# A nanobody interface on a Burkholderiales toxin

The starting design is a 122-residue nanobody directed at a Burkholderiales toxin, of which the sequence below may be a single domain. All structures and binding outcomes here come from computational prediction, not from measurement.

Target sequence: MSGGYLLSPLALADLSDIWDYSYSNWGADQADAYVLAIHAAYEELAQTLEKGRPGGQSAEHIRMGYRKYLIGSHVIFFRCQARDRVEVVRILNQRMDVPVHL

Starting nanobody: QVQLQESGGGLVQPGGSLRLSCSASGSIRILLLMGWYRQALGKQRELVANITYVGTTNYIDSVKGRFTISRDNAKNMVYLQMNSLKPEDTAVYFCNAFAIGSGGSGGVYDYWGQGTQVTVSS

This is the structural model for those sequences.
Amino acid sequence: MSGGYLLSPLALADLSDIWDYSYSNWGADQADAYVLAIHAAYEELAQTLEKGRPGGQSAEHIRMGYRKYLIGSHVIFFRCQARDRVEVVRILNQRMDVPVHL
Amino acid sequence: QVQLQESGGGLVQPGGSLRLSCSASGSIRILLLMGWYRQALGKQRELVANITYVGTTNYIDSVKGRFTISRDNAKNMVYLQMNSLKPEDTAVYFCNAFAIGSGGSGGVYDYWGQGTQVTVSS
């Protein structure tokens, strides 16, 4: 059995920023729920890949080997690594200029 | 701040068992991903196992079938049951968590324990 996922240092920082922004605008309970929903999304991407299906959509028009998954107001950018592991590279607001930030 | 404290390490013979425990305390809102890493003398720290908030587990191949990770969200605990121990499992074992904390400026952070020594010696 293989699978699972890793968050890059930048993706971890993205999650922290998302929590901070959400807290400032909607309070701690909403920030917790939103970050948990993002966590559940990349967990599902890892489970789907373990079953042999890469989730999300191709993002190769932005960067070769990348896939994306929309959740709430954000996009999870990830790669499918060896042993069917998901590497979460960035979690960016869907309105950002993605090539500049990726 | 979130603090992680490991316990349960020690000296065992090959084929023996140990149960590691990690207690998370402090200003915790949610423990997202918890896991165990190990570092043998002269080697890099490596993932052993992790467990998600909903209980999905992942293991490195060398421990599959011998080690079991579990968590108790109500008590903020993660456990590693280690059976059929081998000399190559000798290492310092570190608890790790991705967590949402709530002290002063809350946020999502990566936390590490101090480590507990596991020695498997014939």

Numbering runs sequentially along each chain and follows no antibody scheme. The nanobody lies across a largely helical face of the toxin. In CDR1, R29 forms salt bridges with target D29 and D32, while I30, L32 and L33 rest against target D32, L36, H39 and Y5. In CDR2, T52 hydrogen-bonds to target E43 and Y53 leans on target L36. CDR3 uses F98, I100 and V108 to cover target L7, L12, L15, S16, W19 and V35.

Each variant is made from, and compared with, the template, meaning the best design so far.

## The helical face and the strand beside it

The first variant combines R29G, G106A and V108A. In the template, CDR1's R29 lies against target W19 and A28 as well as pairing with the aspartates. In CDR3, G106 grazes target W19 and D20, and V108 sits on target L12, L15 and S16.

Predicted affinity falls, and the starting design stays the template. The variant cannot be placed reliably on the toxin. Losing both a charged side chain and some nonpolar surface is a plausible cause, though the replacements cannot be judged separately.

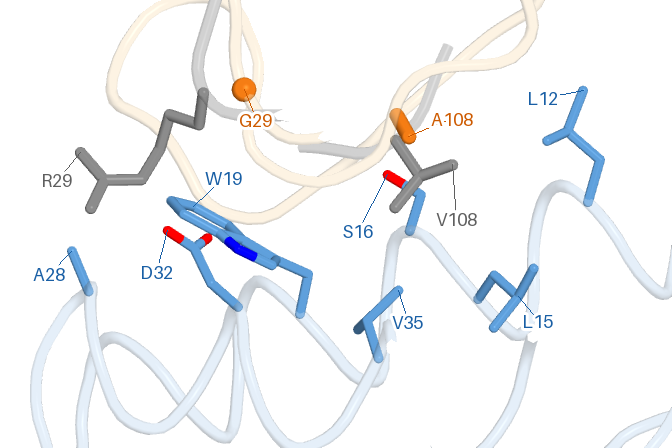
V108A and R29G, with the variant laid onto the template's pose near target L15, W19 and D32; old side chains are gray, new ones orange and target residues blue. Dashes in these pictures mark polar contacts in a single prediction; the description keeps to bonds found in a majority of the models.

The next variant carries N50D and T52V in CDR2 and Y109G in CDR3. Of the original residues, only T52 has a steady contact, its hydrogen bond to target E43.

This is expected to be a weaker binder and is set aside. No dependable pose emerges. Valine resembles threonine in shape but has no hydroxyl to offer the glutamate, which may contribute, as may the added charge or the lost aromatic ring.

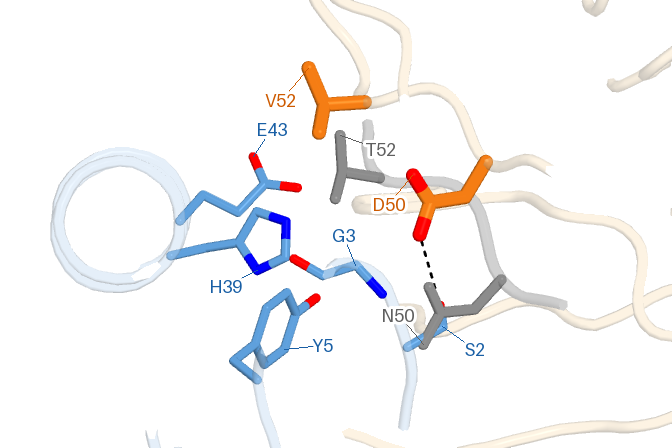
T52V and N50D, shown with target Y5, H39 and E43.

L33D changes a CDR1 leucine that rests against Y5, on a strand of the target.

Predicted affinity rises sharply, and this variant becomes the template. The binder's D33 hydrogen-bonds to both Y5 and H39 of the target. Tyrosine and histidine have polar groups on their rings that leucine cannot engage, and a short carboxylate appears well placed to link them.

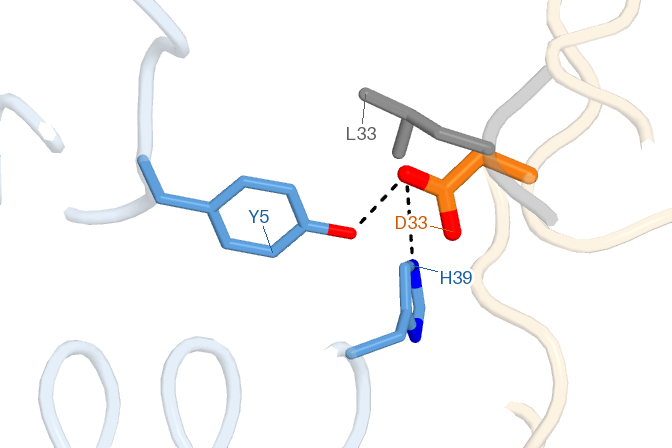
L33D beside target Y5 and H39.

## CDR2 and the acidic patches

V54D replaces a CDR2 valine that only brushes target E43.

Predicted binding is reduced, so the template keeps its valine. The new aspartate brings a negative charge close to target E43. Repulsion is the likely cost, and a new backbone hydrogen bond from binder V108 to target S16 does not make up for it.

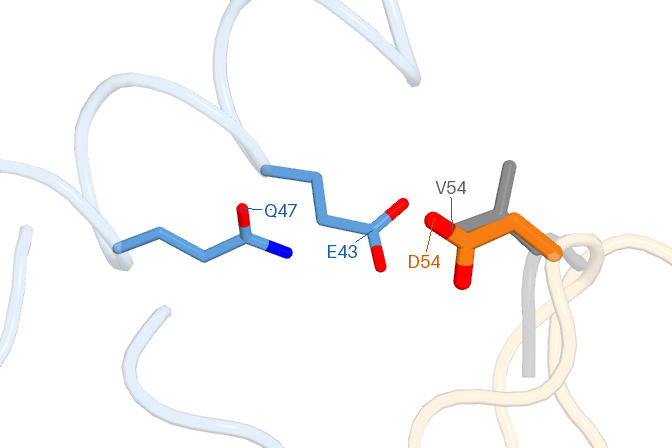
V54D near target E43 and Q47.

In CDR1, R29N replaces the arginine that stretches along target W19 and A28 and pairs with target D29 and D32.

The variant is expected to be a much weaker binder and is dropped. Asparagine still touches and hydrogen-bonds to target D32, but the salt bridges and the contacts with W19 and A28 are gone. A neutral hydrogen bond seems a poor substitute for arginine's charge and reach.

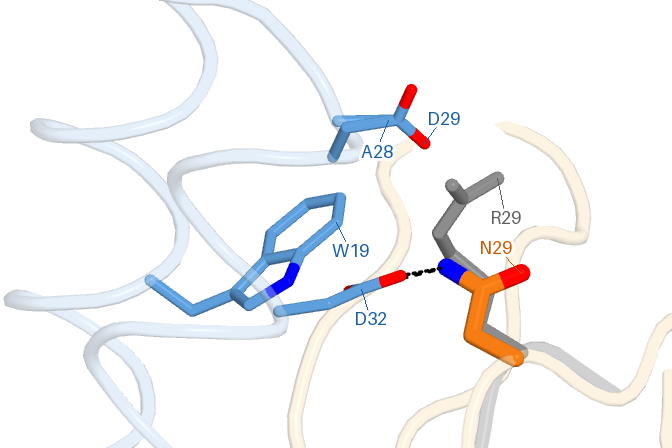
R29N with target W19, A28, D29 and D32.

T56S removes a methyl group from a CDR2 threonine that hydrogen-bonds to target E43 and Q47.

Predicted binding is essentially unchanged, and the template retains threonine. Serine makes the same hydrogen bonds, which suggests that the hydroxyl does the work here.

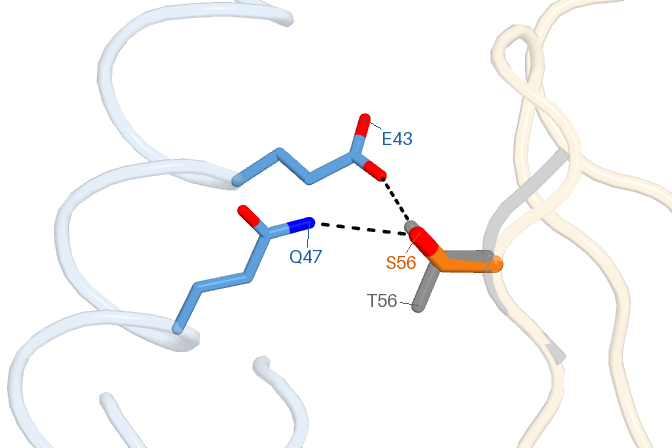
T56S next to target E43 and Q47.

Y59F takes the hydroxyl off a tyrosine at the end of CDR2, in only glancing contact with target M1.

Predicted affinity holds about level, and the template stays as it is. Phenylalanine skims target S2 instead. Neither ring engages the toxin's N-terminus closely, so the hydroxyl probably has little to contribute.

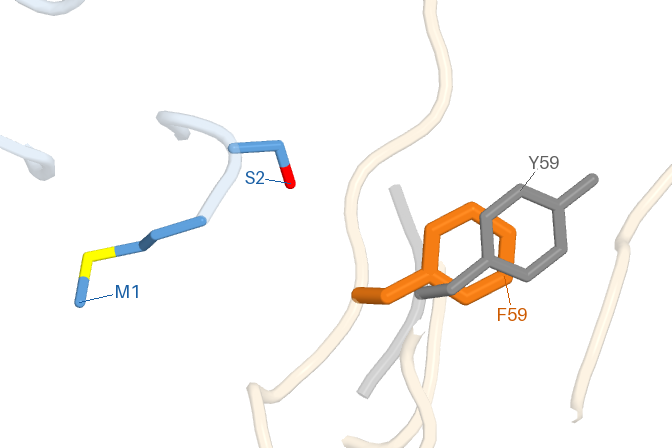
Y59F near target M1 and S2.

Y53W and V54R in CDR2 come together with G107L in CDR3. The binder's Y53 leans on target L36, V54 is just within reach of target E43, and G107 passes lightly by target S16, W19 and D20.

The combination is expected to hurt and is not kept. Tryptophan maintains the contact with target L36, arginine forms a salt bridge with target E44, and leucine only grazes target S16. These contacts do not explain the loss. Added bulk or a stiffer CDR3 could be involved, and an attractive new charge pair evidently does not ensure a better prediction.

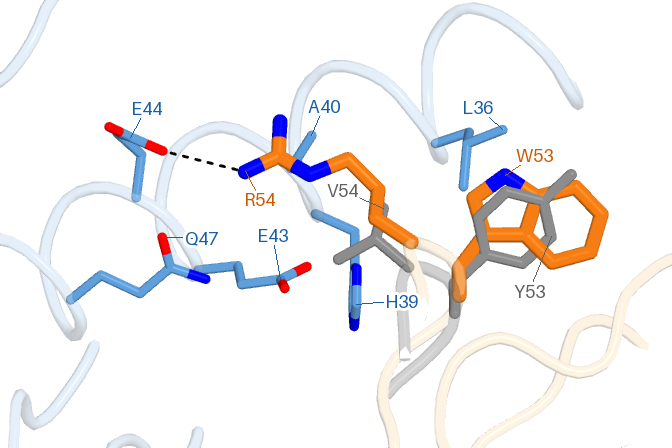
V54R and Y53W with target L36, H39, E43 and E44.

## The loops around the central helix

S102G trims a CDR3 serine that has no consistent contact with the toxin.

Predicted binding is improved, and the replacement joins D33 in the template. Glycine makes no steady contact either, so the interface offers no direct explanation. Its backbone freedom may help the loop settle.

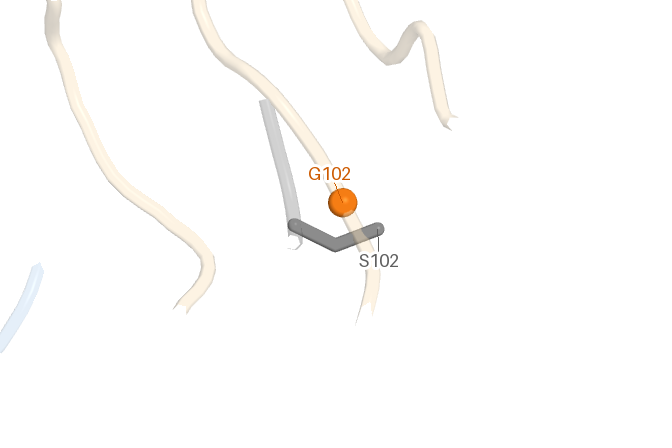
S102G, with no target residue close enough to be drawn.

Another variant brings together R29W and I30Y in CDR1 and Y53I in CDR2. In the template, R29 touches target A28 and pairs with D29 and D32. The binder's I30 also lies against target D32, and Y53 against target L36.

Predicted affinity falls steeply, and the template is retained. The variant has no trustworthy placement. Losing the arginine's charge fits the R29N result, but crowding by the new rings or the change at position 53 could add to the damage.

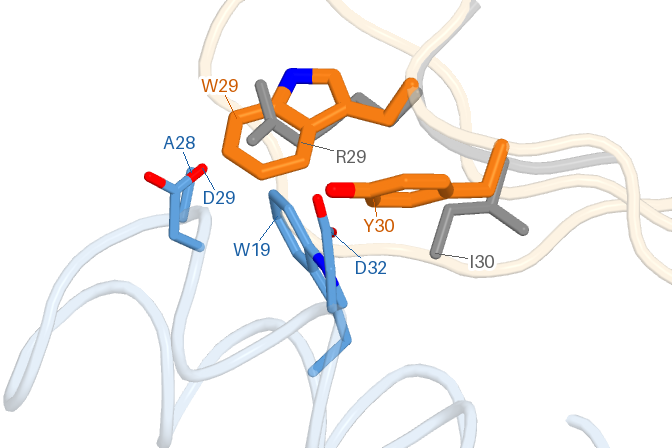
R29W and I30Y, with the variant laid onto the template's pose near target W19, D29 and D32.

V54D is now tried on the template that contains G102, where the valine still sits at the fringe of target E43.

Again the replacement is expected to hurt, and it is left out. The aspartate approaches the like charge of target E43, and binder T56 loses its hydrogen bond to that glutamate. Binder R29 gains contact with target W19 and V108 gains a backbone hydrogen bond to target S16, but these do not compensate. The same result in both backgrounds supports repulsion as the cause.

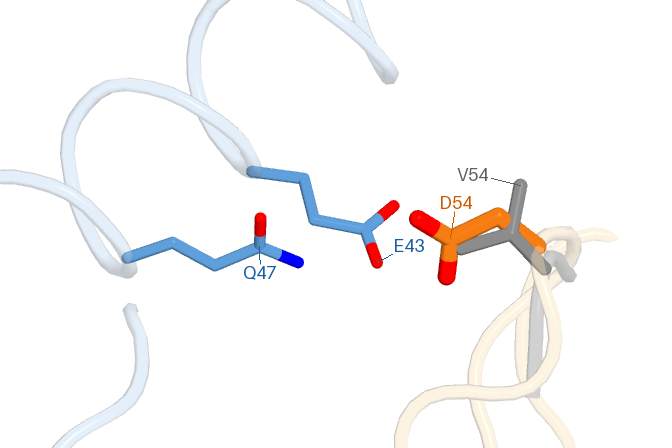
V54D in the G102 background, near target E43 and Q47.

L32R puts a long, charged side chain in place of the CDR1 leucine that lies against target H39.

Predicted binding is greatly reduced, with no reliable pose, and leucine stays. Arginine may be too long and too polar for this spot beside target V35, L36 and H39. The toxin's acidic patches do not appear to make positive charge welcome everywhere.

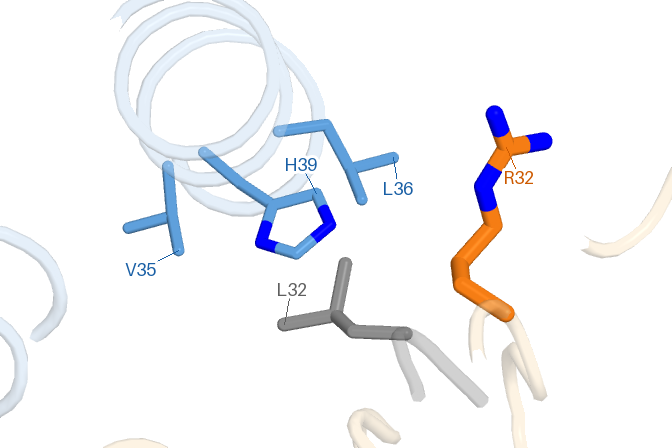
L32R with target V35, L36 and H39.

I30H, Y59N and V108F together alter all three CDRs. Beforehand, binder I30 contacts target D32, Y59 skims target S2, and V108 nestles against target S16 and W19.

A far weaker binder is predicted, and none of these replacements is carried forward. The complex cannot be modelled with confidence. Phenylalanine may be too large for the valine's place, although the other replacements prevent a firm assignment.

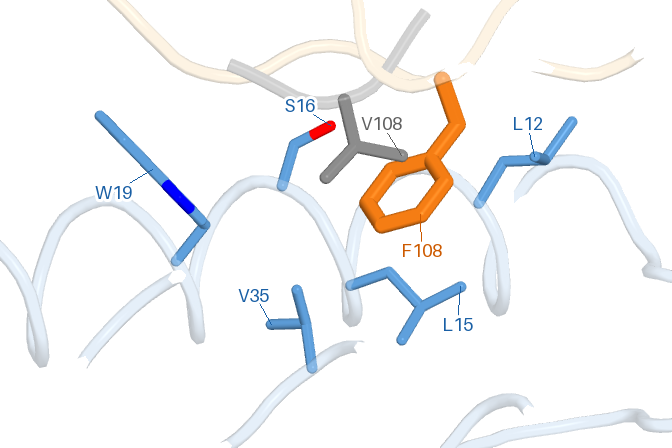
V108F among target L12, L15, S16, W19 and V35.

## The nonpolar patch and its polar rim

T52S in CDR2 is combined with F98L and G101V in CDR3. The binder's T52 touches target Y5 and hydrogen-bonds to E43, F98 lies against target L12, L15 and H39, and G101 has no steady partner.

Predicted affinity rises, and all three replacements enter the template. Serine keeps the hydrogen bond to target E43. Leucine only lightly meets target L7, L12 and Y42, and valine brushes target W19. Elsewhere, binder R29 gains contact with target W19, and framework residues L47 and I60 settle against target M1. Smaller side chains at 52 and 98 may let the nanobody seat better, but no single replacement can be credited.

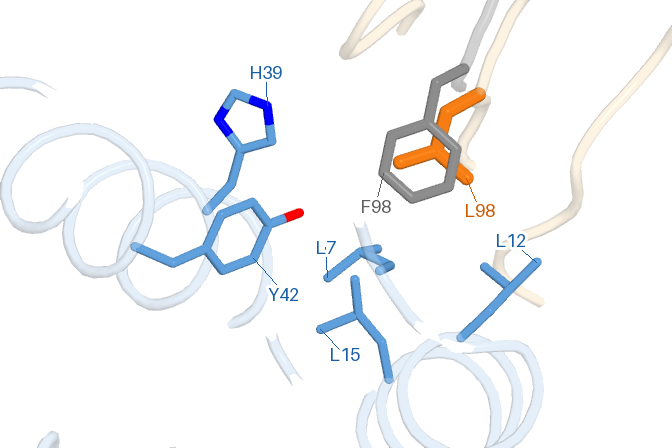
F98L with target L7, L12, L15, H39 and Y42.

D33L, L98F and V101G restore the starting residues at those positions. In the template, D33 hydrogen-bonds to target Y5 and H39, L98 lightly meets target L7, L12 and Y42, and V101 grazes target W19.

Predicted affinity drops a long way, so the template stands. Leucine 33 touches target Y5 without the side-chain hydrogen bonds, phenylalanine covers target L7, L12 and L15, and glycine has no steady contact. Binder L32 gains a backbone hydrogen bond to target H39. However, binder T56 loses its bond to target E43, and V108 loses its hold on target S16 and W19. Given the earlier L33D result, removing the aspartate probably accounts for much of the fall.

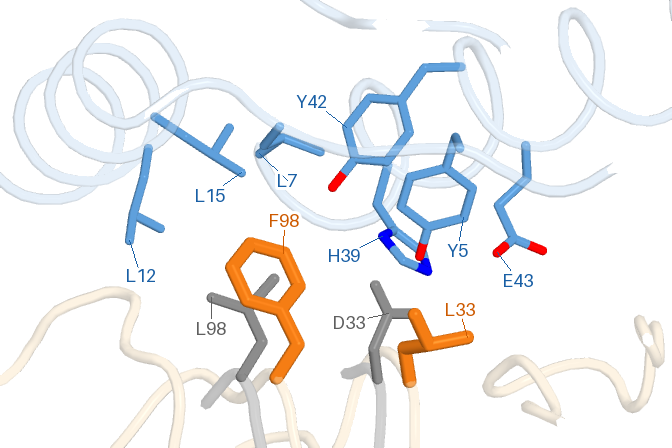
L98F and D33L with target Y5, L7, L12, L15 and H39.

D33Y, made alone, exchanges the aspartate that links target Y5 and H39 for a large ring bearing a hydroxyl.

Predicted binding is reduced, and the aspartate is kept. Tyrosine rests against target H39 but reproduces neither hydrogen bond. Binder L32 again gains a backbone bond to target H39, while I30 loses contact with target L36 and T56 loses its bond to target E43. The site seems to prefer a compact acceptor to either leucine or tyrosine.

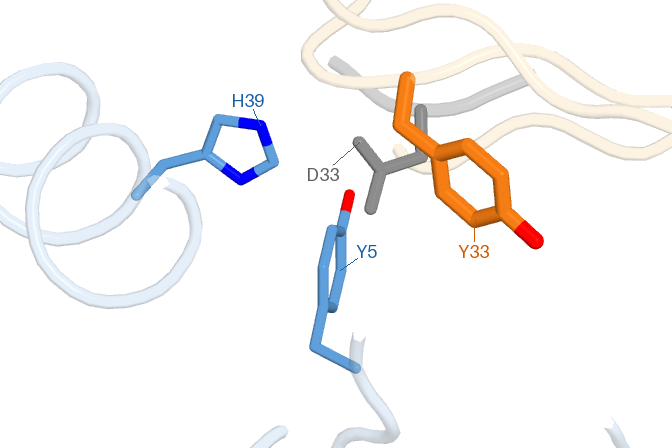
D33Y beside target Y5 and H39.

V108E introduces a charge in CDR3, where valine fits against target L15, S16, W19 and V35 and its backbone hydrogen-bonds to S16.

This variant is expected to bind far more weakly and is rejected. The pose shifts, the glutamate makes only faint contact with target L12, and binder L47 and I60 come away from target M1. A carboxylate is costly to bury among nonpolar side chains, which probably explains the displacement.

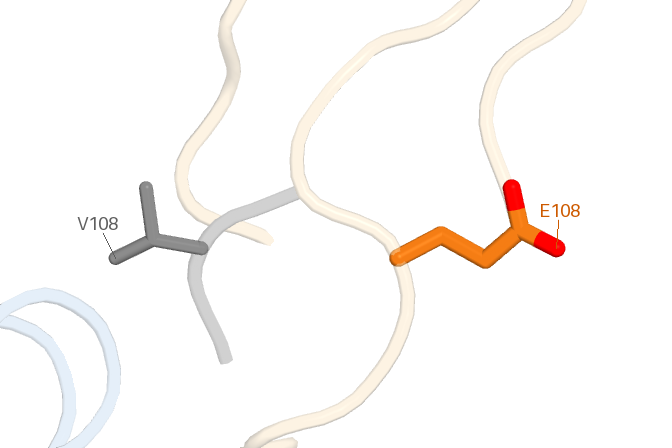
V108E, with the old binder laid onto the new pose and no target residue close enough to be drawn.

## The resulting interface

The best design carries L33D, T52S, F98L, G101V and S102G. It is expected to be a much stronger binder than the starting nanobody, and its interface is predicted with confidence.

Final nanobody: QVQLQESGGGLVQPGGSLRLSCSASGSIRILLDMGWYRQALGKQRELVANISYVGTTNYIDSVKGRFTISRDNAKNMVYLQMNSLKPEDTAVYFCNALAIVGGGSGGVYDYWGQGTQVTVSS

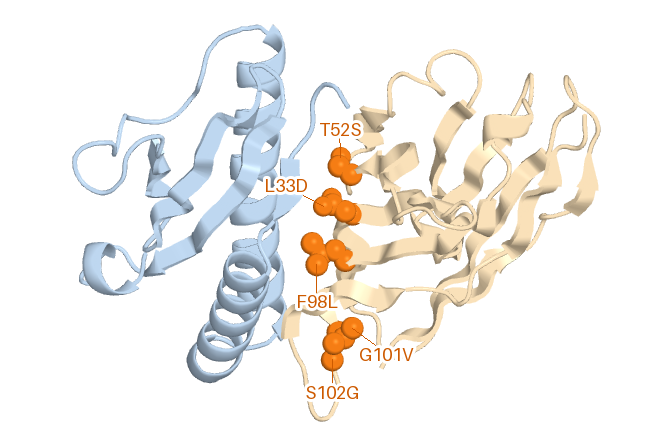
The whole final complex, with the target pale blue, the binder pale orange and the side chains that differ from the start as orange spheres.

The predictions favor a long, positive side chain at binder position 29, facing target D29 and D32, and a short carboxylate at 33, linking target Y5 and H39. They also favor a compact hydrophobic residue at 108, against target L15, W19 and V35, and leucine at 32, against target H39. Each of these preferences has support from a single replacement.

Small hydroxyl residues at binder positions 52 and 56 suit target E43 and, for 56, Q47. Binder I30, Y53 and I100 supply packing along the helix bearing target V35 and L36, while L47 and I60 cover target M1, though none is tested alone. Glycine is favored over serine at 102, and L98 and V101 are supported only as a group with S52.

The predictions argue against removing the charge at binder position 29, placing leucine or tyrosine at 33, putting an acid at 54 beside target E43, or introducing arginine at 32 or glutamate at 108.